Target, an Imm51 family immunity protein from Actinomycetes: MVDQNALAPFVLIEQETAPGTFELVLYDGDMEEVEDTFHALNAEGHGHGWEGLAQSVVKAQMPEISNHLHFTSEAGTFVVTSNALSALQRLATVLHAAFHRRTLLHELIRNADPDLLPR

Starting binder, a nanobody numbered sequentially along its chain: QVQLQESGGGLVQAGGSLRLSCAVSGSISRIHSMDWYRQAPGKQRELVASLNSRGRTYYADSVKGRFTITRDNAKNTVYLQMNSLKPEDTAVYYCHADVQLVGNTILAFRYWGQGTQVTVSS

The two are predicted to dock like this:
């Protein structure tokens, strides 16, 4: 099991109103720290941008979890919902690495599906 | 086991100021986010301001430059300073937090306060 500190600044949340439903969240204030990497590639670096990036990562690296994921991001918040906590943790591991490694983030944005992450 | 208690609402004339407070109590290991939402009559609830555990803030466009979110970590209390209030700021303001409990290192949980009324008269 991966604890919250190993995924920071991403947070795993269980839905109070729907037990067994989980969210992976990245807050707007944290997205600001790396938005320059998105902007350098003419991509939006907040909730919709991270959603497009996440969908591209799933499509390219872990397409078998795609049916478990429901993206509900807004401009101020990246959010993906699932009843499969392990699917969220697997996605979070890649996104966490990208958040902390600018070269990796740059490559993932550059290679992202342009239909999912417009630029 | 976790409770959020808002205070500081009231009636104020346009151009005035109010400060809302939200105190978080319970067996808490970490607060990942503290947020203020508002809901005007007949409107959907909207995010007004957010403060994450790293001190980073978000503000809705309608309140930027007028509202400031801050926290007192010693008291587990977040504040919303509302300046230059307008009649369109009239709403029930809700505190919201994403909270990590003592003993759960994997998942956080979402908690809501009961709300505090802010009324801005012309």
């Amino acid at each position: 099991m991966v604890d919250q500190n190993a995924l920071a600044p991403f947070v795993l949340i269980e839905q109070e109103t729907a037990p067994g439903t989980f969210e992976l969240v990245l807050y707007d204030g944290d997205m600001e720290e790396v938005e320059d990497t998105f902007h350098a590639l003419n991509a939006e670096g907040h909730g919709h941008g991270w959603e497009g990036l996440a969908q591209s990562v799933v499509k390219a690296q872990m397409p078998e979890i795609s049916n478990h994921l429901h993206f509900t991001s807004e401009a101020g918040t990246f959010v993906v919902t699932s009843n499969a906590l392990s699917a969220l943790q697997r996605l979070a591991t890649v996104l966490h690495a990208a958040f902390h490694r600018r070269t990796l983030l740059h490559e993932l944005i550059r290679n992202a599906d342009p239909d999912l992450l417009p630029r | 086991q976790v409770q959020l208690q808002e205070s500081g609402g009231g009636l104020v004339q346009a151009g005035g100021s109010l400060r809302l407070s939200c105190a978080v109590s319970g067996s808490i290991s970490r607060i990942h986010s503290m947020d203020w939402y508002r809901q005007a009559p007949g409107k959907q609830r909207e995010l007004v301001a957010s403060l994450n555990s790293r001190g980073r803030t978000y503000y809705a466009d309608s309140v930027k430059g007028r509202f400031t979110i801050t926290r007192d970590n010693a008291k587990n209390t977040v504040y919303l300073q509302m300046n230059s209030l307008k009649p369109e700021d009239t709403a029930v303001y809700y505190c919201h937090a994403d909270v990590q409990l003592v003993g759960n290192t994997i998942l956080a949980f979402r908690y809501w306060g009961q709300g505090t009324q802010v009324t801005v008269s012309s």

The site spanned the target's N-terminus, strands carrying V11, I13, E23 and Y27, and an acidic patch from D28 to E33. The binder's CDR3 ran along target L12 to E14, held by backbone hydrogen bonds, while CDR2 faced the acidic patch. All structures and binding effects here came from computation, not experiment.

The first round made I106→F and A108→D in CDR3 and was predicted to bind far worse. Binder I106 had rested on target M1, and A108 had paired with the backbone of L12 and E14. The variant could not be placed reliably, leaving the cause unclear, and the starting design remained the reference.

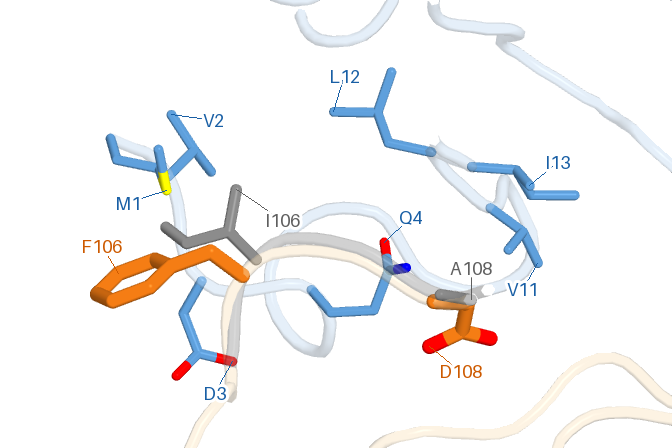
I106→F and A108→D near target M1 to Q4 and V11 to I13, with old side chains gray, new ones orange and target residues blue. In every panel, a dashed line is a polar contact in that particular model; the text counts only contacts that most of the models share.

Next, F109→Y in CDR3 improved predicted binding and became the reference. The ring still lay against target E14 and now also hydrogen-bonded to it, so the added hydroxyl probably explained the gain.

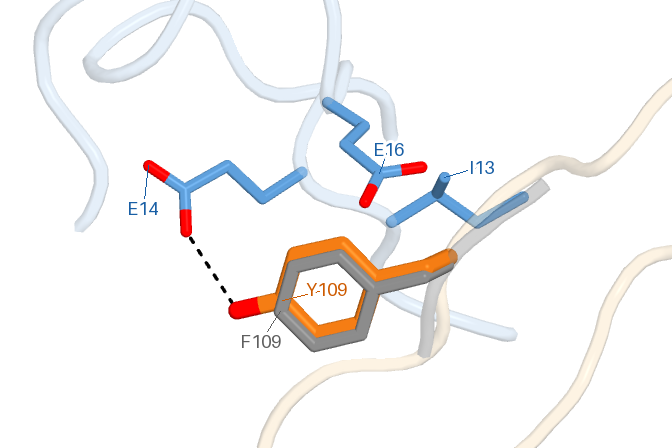
F109→Y beside target I13, E14 and E16.

With A108→M and Y111→K in CDR3, the design was predicted to bind better, and both were kept. Binder M108 preserved the backbone pairing and reached target Q4 and V11. Where tyrosine had only grazed target E16, lysine formed a salt bridge. Either change could have helped.

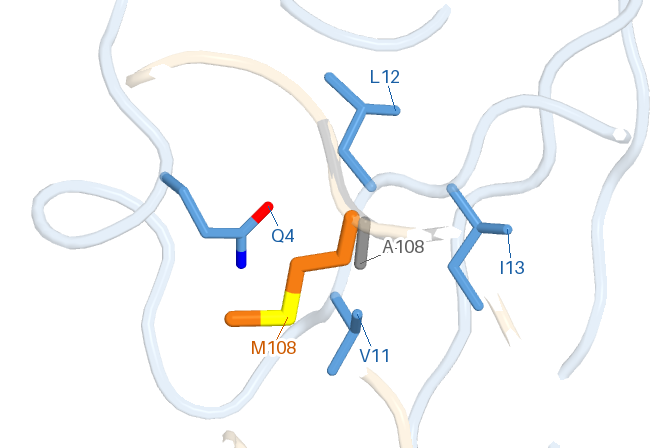
A108→M with target Q4, V11, L12 and I13.

D98→I and the reversal M108→A, both in CDR3, gave a new reference, again predicted to bind better. Binder I98 gave up aspartate's hydrogen bond to target Y27 but packed against I13 and Y27, a plausible home for a nonpolar side chain. Alanine retained the backbone pairing, so methionine's extra reach appeared dispensable.

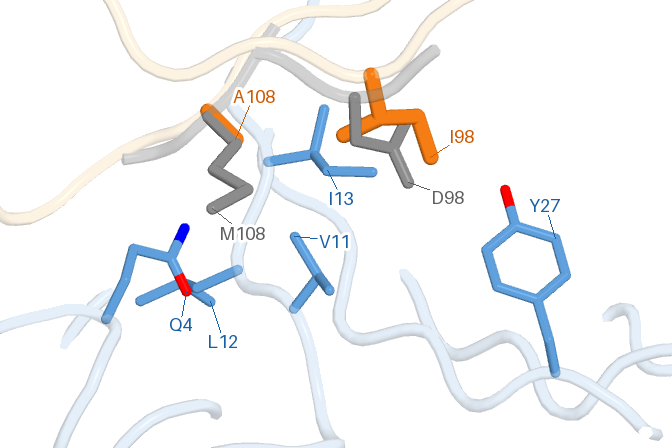
D98→I and M108→A among target Q4, V11, I13 and Y27.

Predicted binding worsened with Q100→I and R110→S in CDR3, and both were dropped. Binder position 100 still touched target Q4, but S110 lost arginine's packing on I13 and its salt bridge to E23. That loss was the likelier cause, though it was not tested alone.

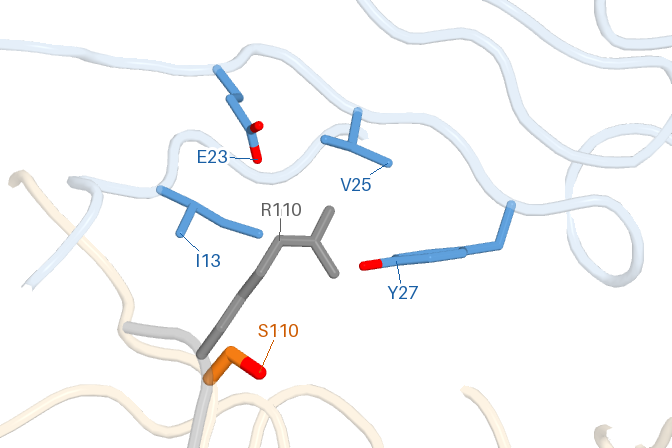
R110→S facing target I13, E23, V25 and Y27.

The lone CDR2 substitution R54→G was also predicted to bind worse and was discarded. Arginine had touched target P9 and formed salt bridges with D30 and E33, whereas glycine held no lasting contact. The acidic patch seemed to favor a long, positive side chain here.

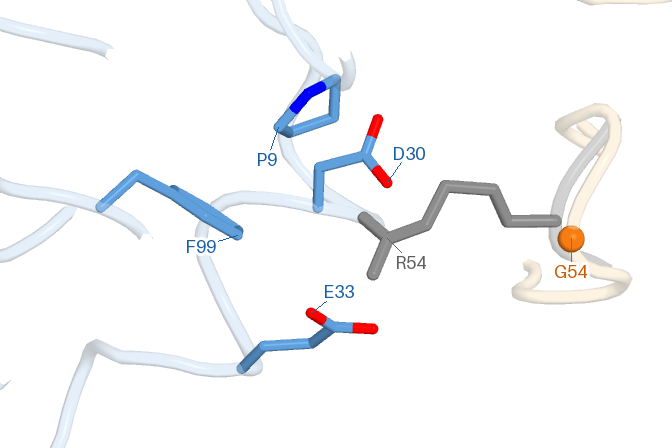
R54→G near target P9, D30 and E33.

A round combining S33→G in CDR1 with T105→I in CDR3 was predicted to bind better and became the reference. Binder I105 kept the backbone bond to target Q4 and added packing on D3. Position 33 hardly met target Y27 in either form, but binder D35 and N52 gained contacts with that ring, perhaps because glycine made room.

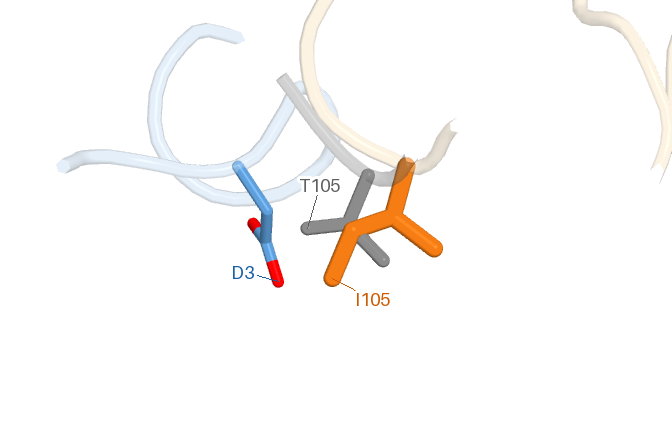
T105→I next to target D3.

I106→L with Y109→R in CDR3 left predicted binding about the same, so the reference stood. Binder L106 kept the backbone bond to target Q4 but lost M1, while R109 traded a hydrogen bond and packing at E14 for a salt bridge. The changes may have offset each other, or both mattered little.

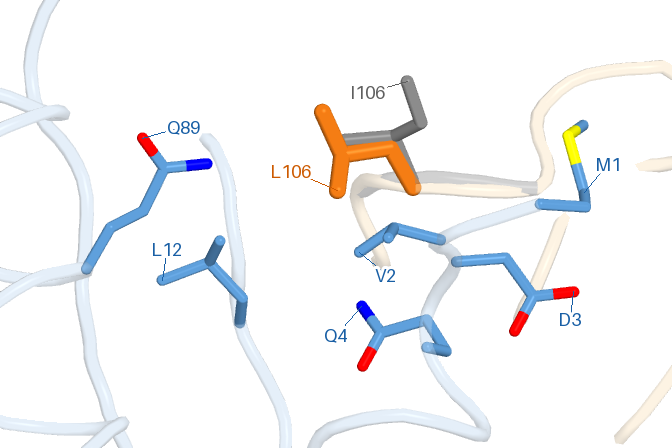
I106→L beside target M1 to Q4 and L12.

The pair D35→Y in CDR1 and Y58→F in CDR2 was predicted to bind far worse and was rejected. Binder position 35 lost its hydrogen bond to target Y27. Lacking a hydroxyl, F58 stayed on target D28 but left A75 and G76, and binder L47 also lost G76. Either substitution might have disturbed this side of the interface.

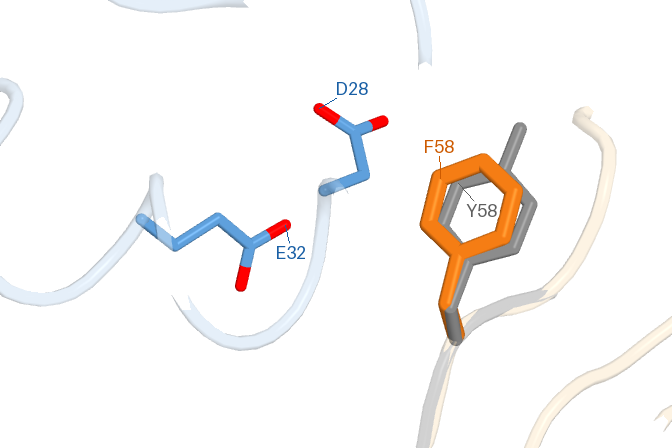
Y58→F near target D28 and E32, with the old binder laid onto the new pose.

When I106→F was paired with A108→Y in CDR3, predicted binding fell sharply, and neither was kept. Binder F106 only brushed the target's N-terminus, losing the backbone bond to Q4. Y108 made the same contacts as the tolerated methionine had. Suspicion therefore fell on F106, shared with the first round, although it was never isolated.

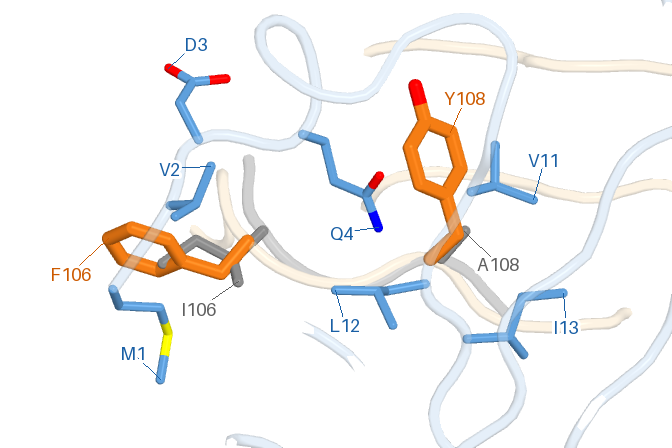
I106→F and A108→Y along target M1 to Q4 and V11 to I13.

S50→T in CDR2 and L107→H in CDR3 made little predicted difference and were not adopted. Threonine touched target Y27 as serine had, and histidine occupied leucine's place against L12, E14 and F22. Both positions apparently allowed some variation, even though binder Y109 lost its hydrogen bond to target E14.

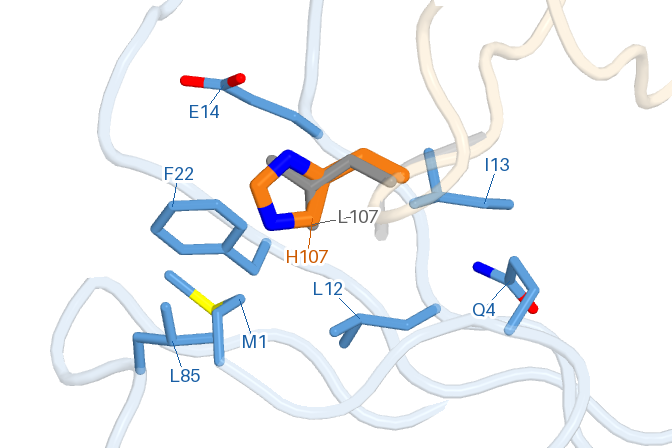
L107→H among target L12, E14, F22 and their neighbors.

R54→K in CDR2, together with V102→P and I106→K in CDR3, produced a new reference predicted to bind better. Binder K54 preserved the salt bridge to target E33, and position 102 had no stable contact before or after. K106 kept isoleucine's contacts and added a hydrogen bond to the backbone of target M1, while framework residue L47 gained target E74 and T77. Lysine's long stem and polar tip plausibly suited the N-terminus, but the credit could not be divided.

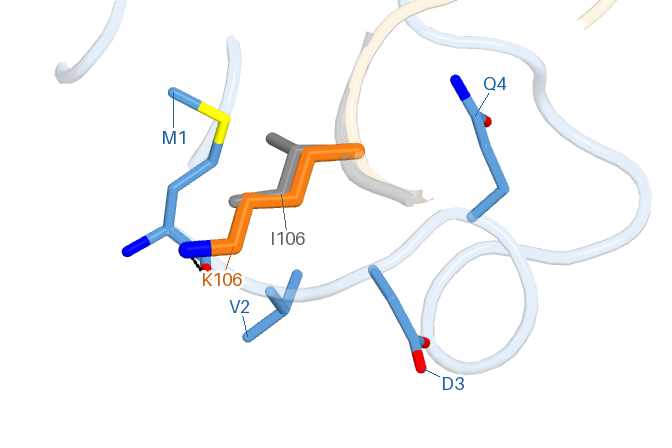
I106→K against target M1 to Q4.

Two CDR2 substitutions, L51→Y and Y58→H, lowered predicted binding and were set aside. Binder position 51 contributed little contact in either form. H58 hydrogen-bonded to target D28 but lost A75, and binder L47 let go of target E74 and T77. The smaller ring may have supported that loop less well.

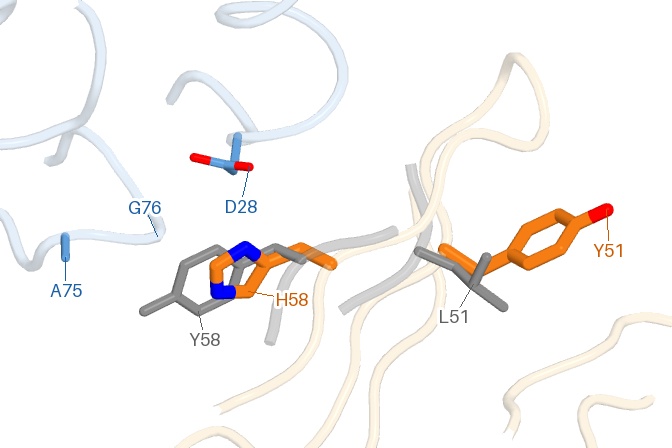
L51→Y and Y58→H, with target D28, A75 and G76.

S50→T in CDR2 with R110→H in CDR3 was predicted to bind far worse, leaving the reference in place. Binder T50 still met target Y27. H110 kept the packing on target I13 and E23, but a hydrogen bond replaced the salt bridge to E23. Since T50 had been tolerated in an earlier pair, the lost charge was the more probable cause.

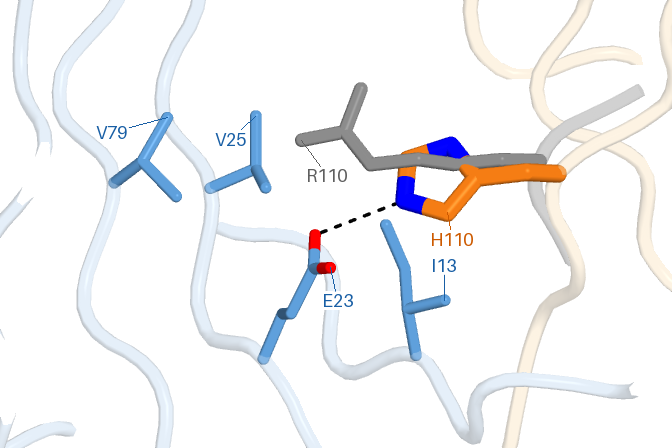
R110→H facing target I13, E23, V25 and V79.

A large predicted loss followed I98→V and K111→Y in CDR3, and neither was retained. The shorter valine touched target I13 but no longer Y27, which binder D35 and S50 lost as well. Tyrosine gave up the salt bridge to target E16. Both changes undid contacts from earlier gains, and both may have cost something.

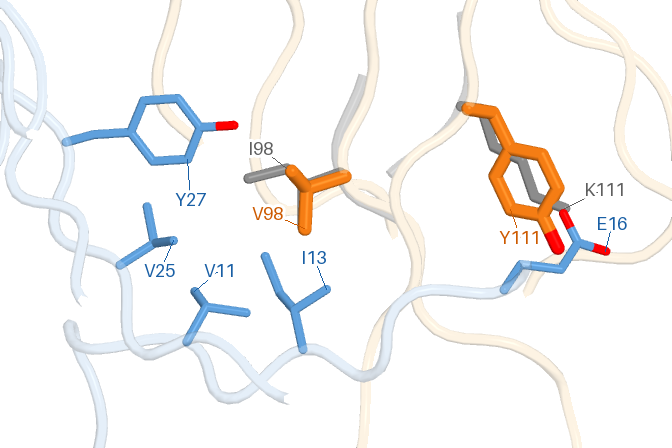
I98→V and K111→Y near target I13, E16 and Y27.

A design with R30→L in CDR1, Y58→R in CDR2 and I105→E in CDR3 was predicted to bind worse and was passed over. Binder L30 picked up target Q4, and R58 formed salt bridges with D28 and E32 but abandoned A75 and G76. E105 lost both the packing on target D3, possibly through charge repulsion, and the backbone bond to Q4.

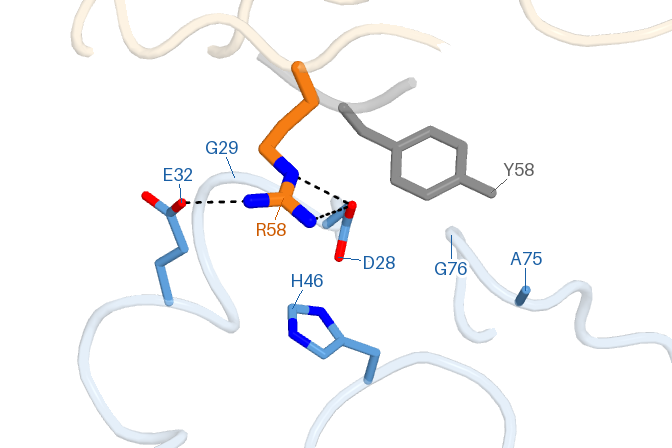
Y58→R between target D28, E32, A75 and G76.

Y58→K in CDR2 and Y109→W in CDR3 were together predicted to bind far worse, and the reference held. Like arginine, binder K58 bridged to target D28 and E32 while leaving A75 and G76, and binder L47 again lost target E74 and T77. W109 kept target E16 but lost E14. The new salt bridges apparently did not repay these losses.

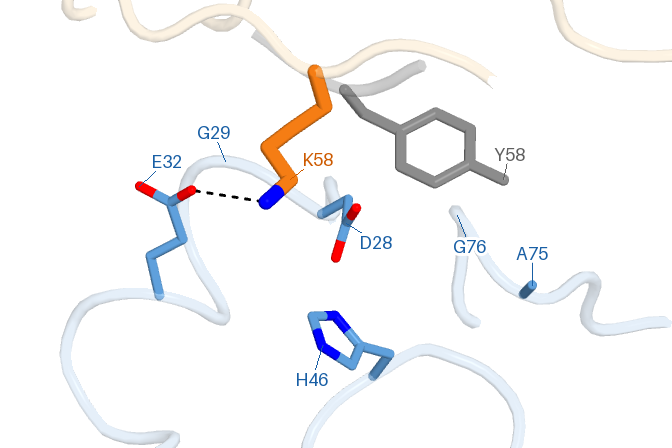
Y58→K with target D28, E32, A75 and G76.

The best design came from the twelfth round and was predicted to bind far better than the start, with a confidently modelled interface. It carried S33→G, R54→K, D98→I, V102→P, T105→I, I106→K, F109→Y and Y111→K.

Its sequence: QVQLQESGGGLVQAGGSLRLSCAVSGSISRIHGMDWYRQAPGKQRELVASLNSKGRTYYADSVKGRFTITRDNAKNTVYLQMNSLKPEDTAVYYCHAIVQLPGNIKLAYRKWGQGTQVTVSS

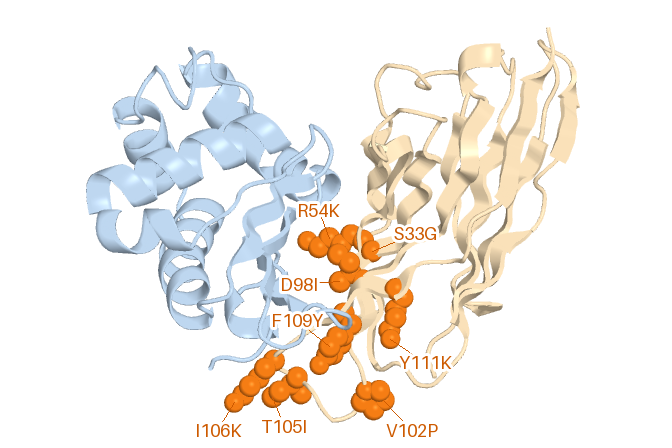
The final complex, with the target pale blue, the binder pale orange and side chains that differ from the start as orange spheres.

Overall, the predictions favored a CDR3 whose backbone bonded to target Q4, L12 and E14, with isoleucine at binder position 105, lysine at 106 and tyrosine at 109, and alanine sufficient at 108. They favored positive side chains at binder 54, 110 and 111, facing target E33, E23 and E16. Around target Y27, they preferred isoleucine at binder 98 and aspartate at 35. Binder 58 did best as tyrosine, spanning target D28, A75 and G76.

The predictions argued against removing those positive charges, shortening binder I98, placing phenylalanine at 106 or glutamate at 105, and replacing Y58, even to gain salt bridges. Most of these preferences rested on combined substitutions, and only those at binder 54 and 109 had support from a single change.